# Shaping an antibody interface against a sigma factor region 4 domain protein

The starting design is an antibody Fv, a pair of heavy and light variable domains, with no reliably defined position on its target. That target is an RNA polymerase sigma factor 70 region 4 type 2 domain-containing protein from Micrococcales. All structures and binding changes here are computed predictions, not experimental observations.

Target sequence: MSAMTAAAHEPSLRLSYARARLAEIDRMRQVYLASLDGLPQRDIAAAVHLSQASVHRMIVRARALGMEHESVEEVVLQRFVGQISTAQMLVRLASIESWVPRVIDPVDGVLPGDSRADLDELCEDGLISEDEVDQVLDARE

Starting design: VH: QITLKESGPTLVKPTQTLTLTCTFSGFLLSTDLVNVSWIRQPPGKALEWLALISYNDIKRNNPSLKSRLTVTKDTSKNQVVLTMTNMDPVDTATYYCARIEFLGSFDYWGQGTLVTVSS VL: DIQMTQSPSSLSTSVGDRVTITCRASQGIFKSLAWYQQKPGKAPKLLIYETSNLQSGVASRFSGSGSGTDFTFTISSLQPEDVATYFCQQSDEYPYTFGQGTKLEIK

Predicted structure:
């Protein structure tokens, strides 16, 4: 089902996955924010050492995912890697005003974007507990 | 029902400063991630990009006009203002404001305002 | 600055005909090219962005293709309401620049 099945056997593998995924999210967001700020794709590609084609796909995907805003996945990963506390994670997850519906990309397939489905998947992957999910849902009413 | 509307003088004398205002409806400069450009078109000639102000207040001016152009935002009035100094008859053109989307295309334009520079 | 050269400068053809307009950039611009329609006394209207993507609300008879330096705009079957000037615009590098335009008329 997910790449996290192997990581469930080893805490260090799970942490490594979380760090890599969070870095990828950050890169995608920064590329997208630069494009929103009017930086041409050529200049972005040079700065991040990627092809213009890769940058273009990244920007289009980031826009479809609404990456100018923090996602459920990102907040859970930040807690998991120790960047924020559990209390901070719970407050942030409870405060997300727009839960994003699933996005289907013609090239990349189904993107994570359904905030509730993302939360459930992160729970299945061991990145957030069922009790924590229940607390978030209770706080959101 | 996004609309942009240019306003300002239609006749300016040589050496005077032109000030044009673009007023927006259908989106907010204060909260939306929107970039705005000014573009002009001399009668019968190609469009010329003048300037851009990003949602984050980063400004870019056409180098050929760099020292003459100032672009500012007034988010409380939902407006962007172009100031162009030392006007000359060759600056006679229709001036447009336009919204620029993240891939660099101008997806919404104002109706334009003709500015004539003559003595 | 990136020079955008359009051809032809004007074109007269019949309703139902296929129309092709080309745009050449003075250096590679990847796919960062848009096409606009402008009718007399009106603001430009975006038709195609990023070479080949049709803007929302634009008729499917309009299309675009190309990459690098050579780009093509096509109207598959000309309609009377398509009488206008058409021009390209690059967004690969500041200053953004426009082609000189192609005036399209019906015989």
């Amino acid at each position: 089902m997910s790449a996290m099945t192997a990581a469930a056997h080893e805490p260090s593998l799970r942490l490594s996955y979380a760090r890599a995924r969070l870095a990828e999210i950050d890169r995608m967001r920064q590329v997208y924010l630069a494009s929103l700020d009017g930086l041409p794709q050529r200049d972005i590609a040079a700065a991040v050492h990627l092809s213009q084609a890769s940058v273009h796909r990244m920007i289009v995907r980031a826009r479809a995912l609404g990456m100018e805003h923090e996602s459920v996945e990102e907040v859970v990963l930040q807690r998991f890697v120790g960047q924020i506390s559990t209390a901070q994670m719970l407050v942030r997850l409870a405060s997300i005003e727009s839960w994003v519906p699933r996005v289907i990309d013609p090239v990349d397939g189904v993107l994570p974007g359904d905030s509730r489905a993302d939360l459930d998947e992160l729970c299945e992957d061991g990145l957030i507990s069922e009790d924590e999910v229940d607390q978030v849902l209770d706080a959101r009413e | 029902q996004i609309t942009l509307k240019e306003s300002g003088p239609t006749l300016v004398k040589p050496t005077q400063t032109l000030t044009l205002t673009c007023t927006f409806s259908g989106f907010l400069l204060s909260t939306d991630l929107v970039n705005v450009s000014w573009i002009r078109q001399p009668p019968g000639k190609a469009l010329e990009w003048l300037a851009l102000i990003s949602y984050n207040d980063i400004k870019r001016n056409n180098p050929s006009l760099k020292s003459r152009l100032t672009v500012t935002k007034d988010t409380s009035k939902n407006q962007v203002v172009l100031t162009m100094t030392n006007m000359d008859p060759v600056d006679t053109a229709t001036y447009y404001c336009a919204r620029i989307e993240f891939l660099g295309s101008f997806d919404y334009w104002g109706q334009g305002t003709l500015v004539t520079v003559s003595s | 600055d990136i020079q955008m050269t359009q051809s032809p400068s004007s074109l007269s053809t019949s309703v139902g005909d296929r129309v092709t307009i080309t745009c050449r950039a003075s250096q590679g611009i990847f796919k960062s090219l848009a096409w606009y329609q402008q009718k007399p006394g009106k603001a430009p209207k975006l038709l195609i962005y990023e070479t080949s993507n049709l803007q929302s609300g634009v008729a499917s008879r309009f299309s675009g293709s190309g990459s690098g330096t050579d780009f093509t705009f096509t109207i598959s079957s000309l309609q009377p309401e398509d009488v206008a000037t058409y021009f390209c615009q690059q967004s690969d590098e500041y200053p953004y620049t426009f082609g000189q335009g192609t005036k399209l008329e019906i015989k």

Residues are numbered sequentially along each chain, and the antibody's are labelled heavy or light. Each candidate makes one substitution in the parent sequence, meaning the best design so far, and is compared with it.

## CDR-H3 and CDR-L1

The prediction for heavy F102G is a decline in affinity from the parent sequence. Neither version has a dependable placement on the target, so contacts cannot explain the result. Glycine removes an aromatic ring and makes the CDR-H3 backbone more flexible, and either change could be costly.

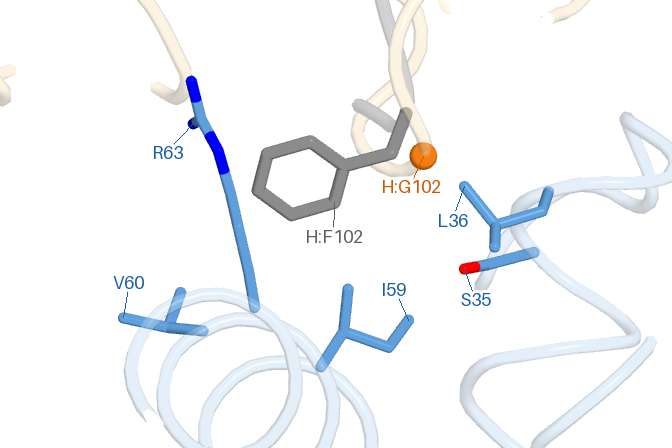
Heavy F102G is shown near target Leu36, Ile59 and Arg63, with the old side chain gray, the new one orange and target residues blue. Throughout, dashed lines are the polar contacts of just the one model drawn; the description keeps to bonds found in a majority of the models.

If light F30Y is tested, it is expected to come out behind the parent sequence. The substitution adds only a hydroxyl to a ring in CDR-L1. The position may prefer a wholly nonpolar ring, but with both complexes uncertain, that is conjecture.

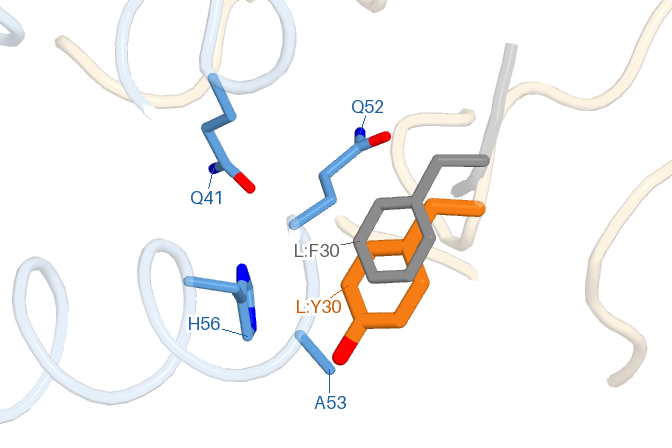
Light F30Y is shown with target Gln52, Ala53 and His56.

Adding light S32E should make predicted binding far tighter. The antibody now takes up a defined position, in which light Glu32 of CDR-L1 hydrogen bonds to Gln41 on a target helix. Glutamate reaches farther than serine, and its carboxylate is a good acceptor for a glutamine amide, which plausibly anchors the loop. This candidate becomes the parent sequence.

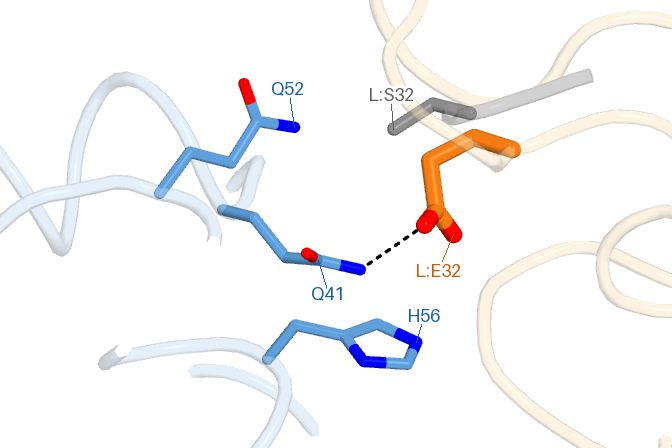
Light S32E is shown with target Gln41, Gln52 and His56.

The light F30N variant suffers a large loss of predicted affinity. In the parent sequence, light Phe30 lies against target Gln52, Ala53 and His56; with asparagine, the complex is no longer well defined. Since tyrosine also fares worse in the starting design, this helical surface seems to favor a broad ring without a polar group.

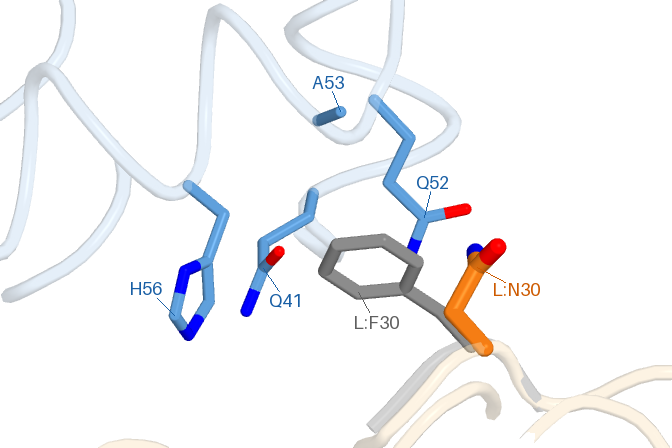
Light F30N, overlaid on the parent complex, is shown with target Gln52, Ala53 and His56.

## The heavy-chain face

The model predicts that heavy R60S greatly weakens the interface. Heavy Arg60 in CDR-H2 only brushes target loop residues Gly38 and Leu39, yet with serine the antibody has no settled placement. So slight a contact does not explain so large an effect, although arginine might help support the neighboring antibody loops.

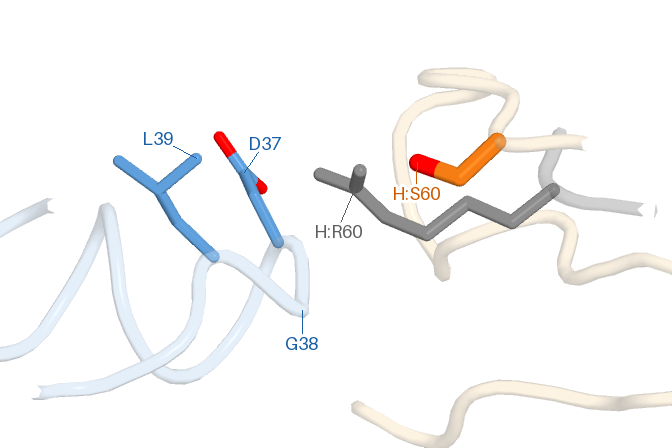
Heavy R60S is shown with target Asp37, Gly38 and Leu39.

For heavy L103F, computed affinity falls below that of the parent sequence. Leucine at this CDR-H3 position rests on target Ile59, whereas phenylalanine meets target Val60. Heavy Phe102 gains contact with target Tyr32, but heavy Glu101 loses its salt bridge to target Arg63. The bulkier ring appears to shift the loop, trading a useful charge pair for packing that does not repay it.

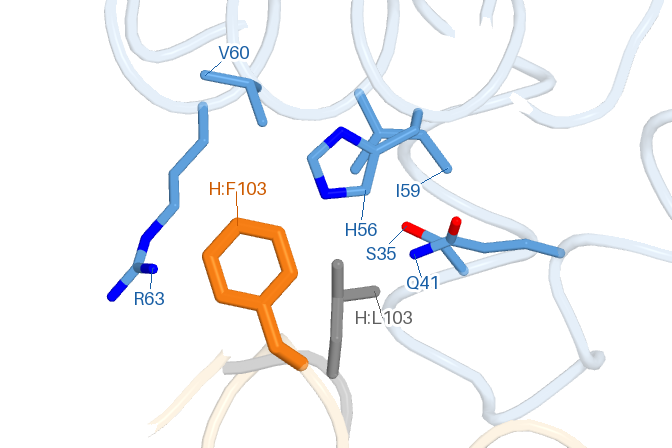
Heavy L103F is shown with target Ile59, Val60 and Arg63.

A candidate carrying heavy N35Y is expected to finish far behind the parent sequence. Heavy Asn35 in CDR-H1 hydrogen bonds to the backbone of target Leu36, and tyrosine bonds to the backbone of both target Ser35 and Leu36. However, heavy Ser54 loses its hydrogen bond and packing with target Asp37, and heavy Tyr55 no longer lies against that residue. The larger side chain probably gains its bond at the price of displacing CDR-H2.

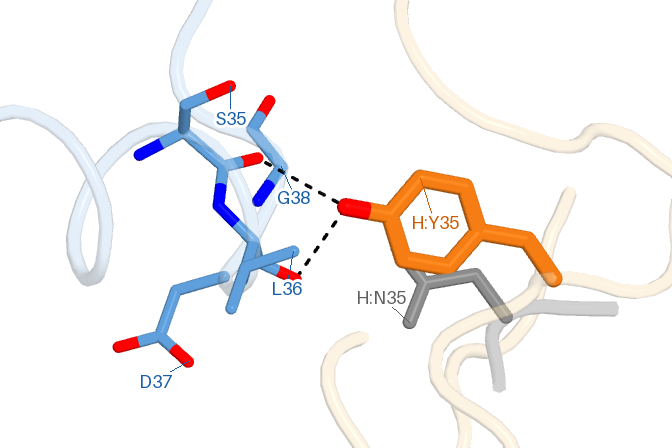
Heavy N35Y is shown with target Ser35, Leu36 and Asp37.

## The light chain along target Gly38 to Arg42

Introducing light Q27W is predicted to make binding weaker. Glutamine at this CDR-L1 position grazes target Arg42, while tryptophan finds no lasting contact with the target. The contacts say little here, though a large ring left without a partner is unlikely to help.

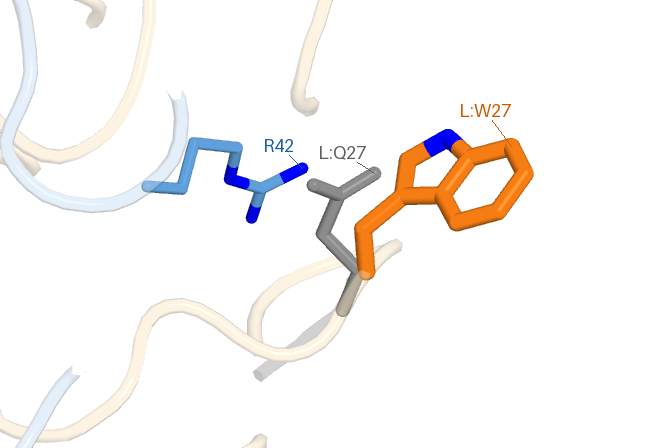
Light Q27W is shown with target Arg42.

The light E32N variant loses much of its computed affinity. It gives up the glutamate that hydrogen bonds to target Gln41, and the antibody's placement becomes uncertain again. Asparagine and serine can both form hydrogen bonds, but both are shorter and neutral, so the position seems to need glutamate's reach, its charge or both.

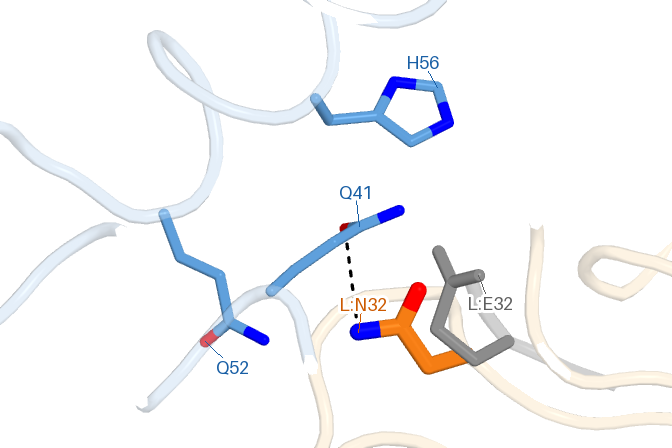
Light E32N is shown with target Gln41, Gln52 and His56.

According to the model, light Y94H weakens the interface. Histidine in CDR-L3 keeps tyrosine's hydrogen bond to the target Gly38 backbone and its contact with target Pro40, but no longer fits closely against Gly38. Light Asp92 gains packing and light Glu93 a salt bridge, both with target Arg42.

Meanwhile, target Asp37 loses its hydrogen bond from heavy Ser54 and its packing with heavy Tyr55, and the salt bridge between heavy Glu101 and target Arg63 breaks. The smaller ring may let the target tilt toward the light chain at the heavy chain's expense.

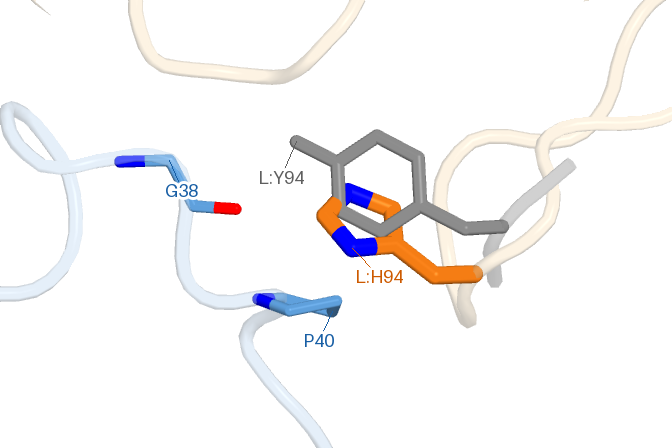
Light Y94H is shown with target Gly38 and Pro40.

With light Q27E, predicted affinity shows no real departure from the parent sequence. Glutamate turns a glancing contact with target Arg42 into a salt bridge, and light Glu93 also pairs with that arginine. Charge pairs must repay the cost of shedding water, and Arg42 already has a partner in the parent's light Asp92, so more may add little. The substitution is not carried forward.

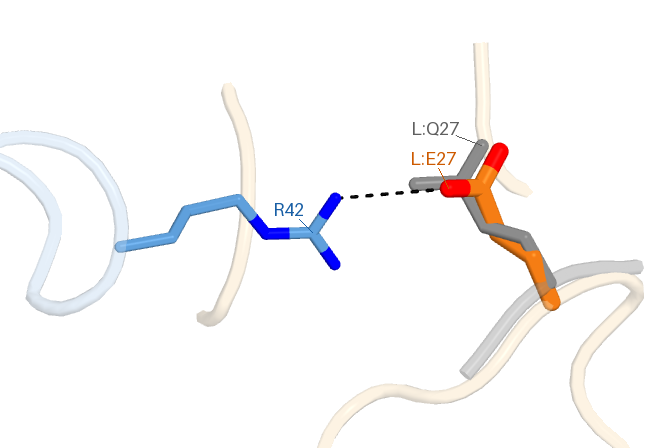
Light Q27E is shown with target Arg42.

## CDR-H2 and CDR-L3

If heavy Y55D is tested, it is predicted to fall far behind the parent sequence. Heavy Tyr55 in CDR-H2 covers target Leu36 and Asp37, while the aspartate variant cannot be placed reliably. The likely penalty comes from removing the ring and bringing a negative charge close to the target's own carboxylate.

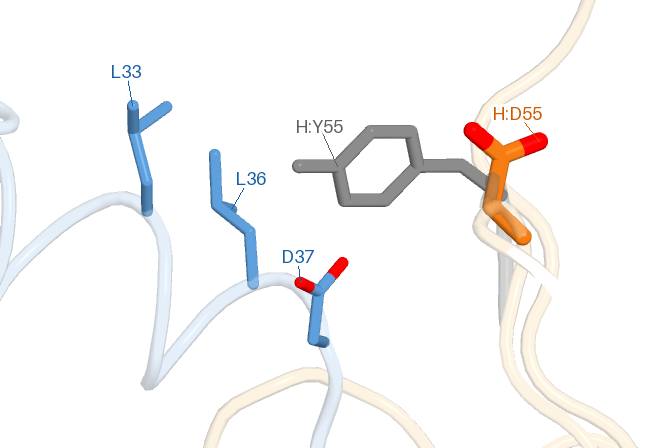
Heavy Y55D is shown with target Leu33, Leu36 and Asp37.

Adding light D92P should make modelled binding much weaker. Light Asp92 in CDR-L3 forms a salt bridge with target Arg42 and a hydrogen bond with target Gln52; with proline, no clear binding arrangement emerges. Proline's side chain can supply neither interaction, and its constrained backbone may also distort the loop.

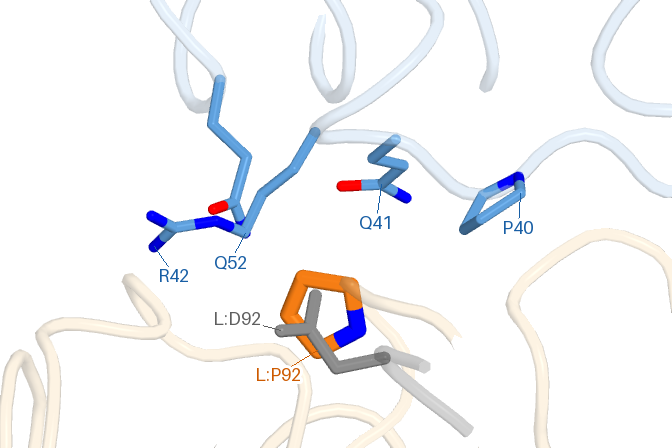
Light D92P is shown with target Arg42 and Gln52.

The heavy N56S variant gains predicted affinity. Asparagine at this CDR-H2 position hardly engages target Asp37, whereas serine hydrogen bonds to it through both backbone and side chain. The compact hydroxyl side chain probably lets the loop close around the carboxylate. This candidate, which retains light S32E, becomes the parent sequence.

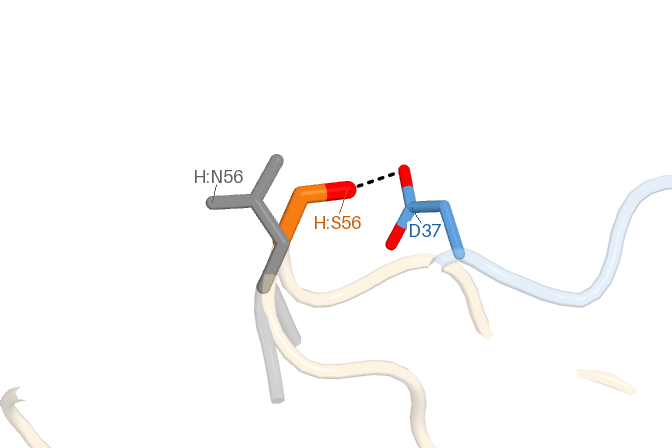
Heavy N56S is shown with target Asp37.

The model indicates that heavy S56R weakens the interface. Arginine lies against target Asp37 and forms a salt bridge with it, but serine's backbone and side-chain hydrogen bonds are gone. As serine outperforms both asparagine and arginine, close hydrogen-bond geometry seems to matter more here than opposite charge.

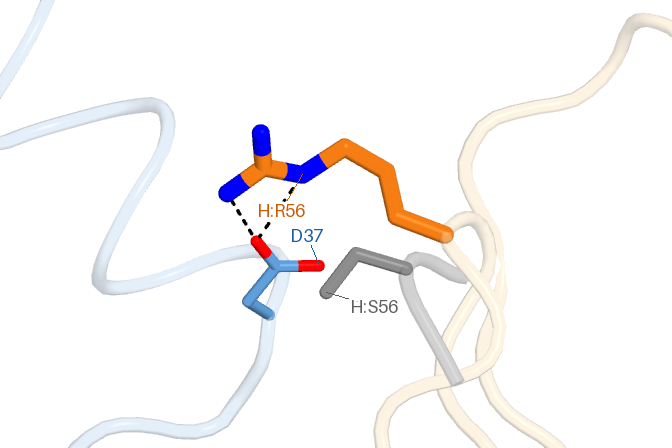
Heavy S56R is shown with target Asp37.

## The interface as a whole

The best design of the series carries light S32E and heavy N56S. It is predicted to bind far better than the starting design, and its interface is modelled with moderate confidence.

Final design: VH: QITLKESGPTLVKPTQTLTLTCTFSGFLLSTDLVNVSWIRQPPGKALEWLALISYSDIKRNNPSLKSRLTVTKDTSKNQVVLTMTNMDPVDTATYYCARIEFLGSFDYWGQGTLVTVSS VL: DIQMTQSPSSLSTSVGDRVTITCRASQGIFKELAWYQQKPGKAPKLLIYETSNLQSGVASRFSGSGSGTDFTFTISSLQPEDVATYFCQQSDEYPYTFGQGTKLEIK

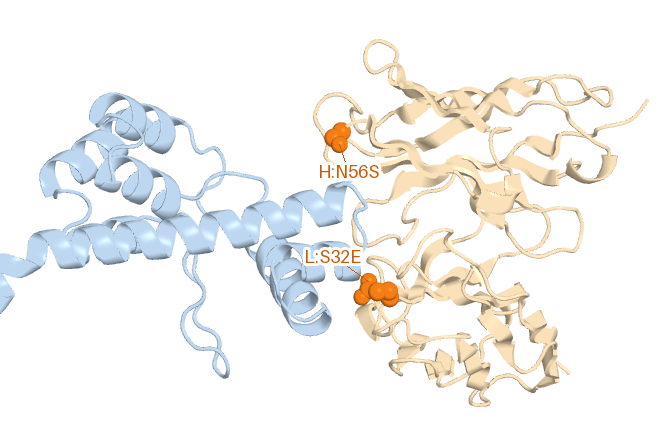
The final complex is shown with the target pale blue, the antibody pale orange and the side chains that differ from the start as orange spheres.

On the heavy chain, the predictions favor small hydrogen-bond donors around target Asp37, supplied by heavy Ser54 and Ser56. Between them, the ring of heavy Tyr55 covers target Leu36 and Asp37, and the residue also bonds to the target Leu33 backbone. Target Leu36 further meets nonpolar heavy Leu33 and offers its backbone to the compact amide of heavy Asn35. In CDR-H3, hydrophobic heavy Phe102 and Leu103 rest on target Ile59 while heavy Glu101 pairs with target Arg63. Heavy Arg60 is best kept, though its role is unclear.

On the light chain, the predictions favor well-placed acids: light Glu32 for target Gln41, light Glu50 for target His56, light Asp92 for target Arg42 and Gln52, and light Glu93 for target Arg42. Aromatic rings complete the surface, with light Phe30 against the helix bearing target Ala53 and light Tyr94 over target Gly38 and Pro40.

The predictions discourage replacing these interface rings with smaller or more polar groups, adding bulk at heavy 35, 56 or 103 or light 27, shortening light 32 to a neutral residue, and putting proline at light 92. A new hydrogen bond or salt bridge is no guarantee of tighter predicted binding, particularly when it disturbs the contacts around target Asp37 or Arg63.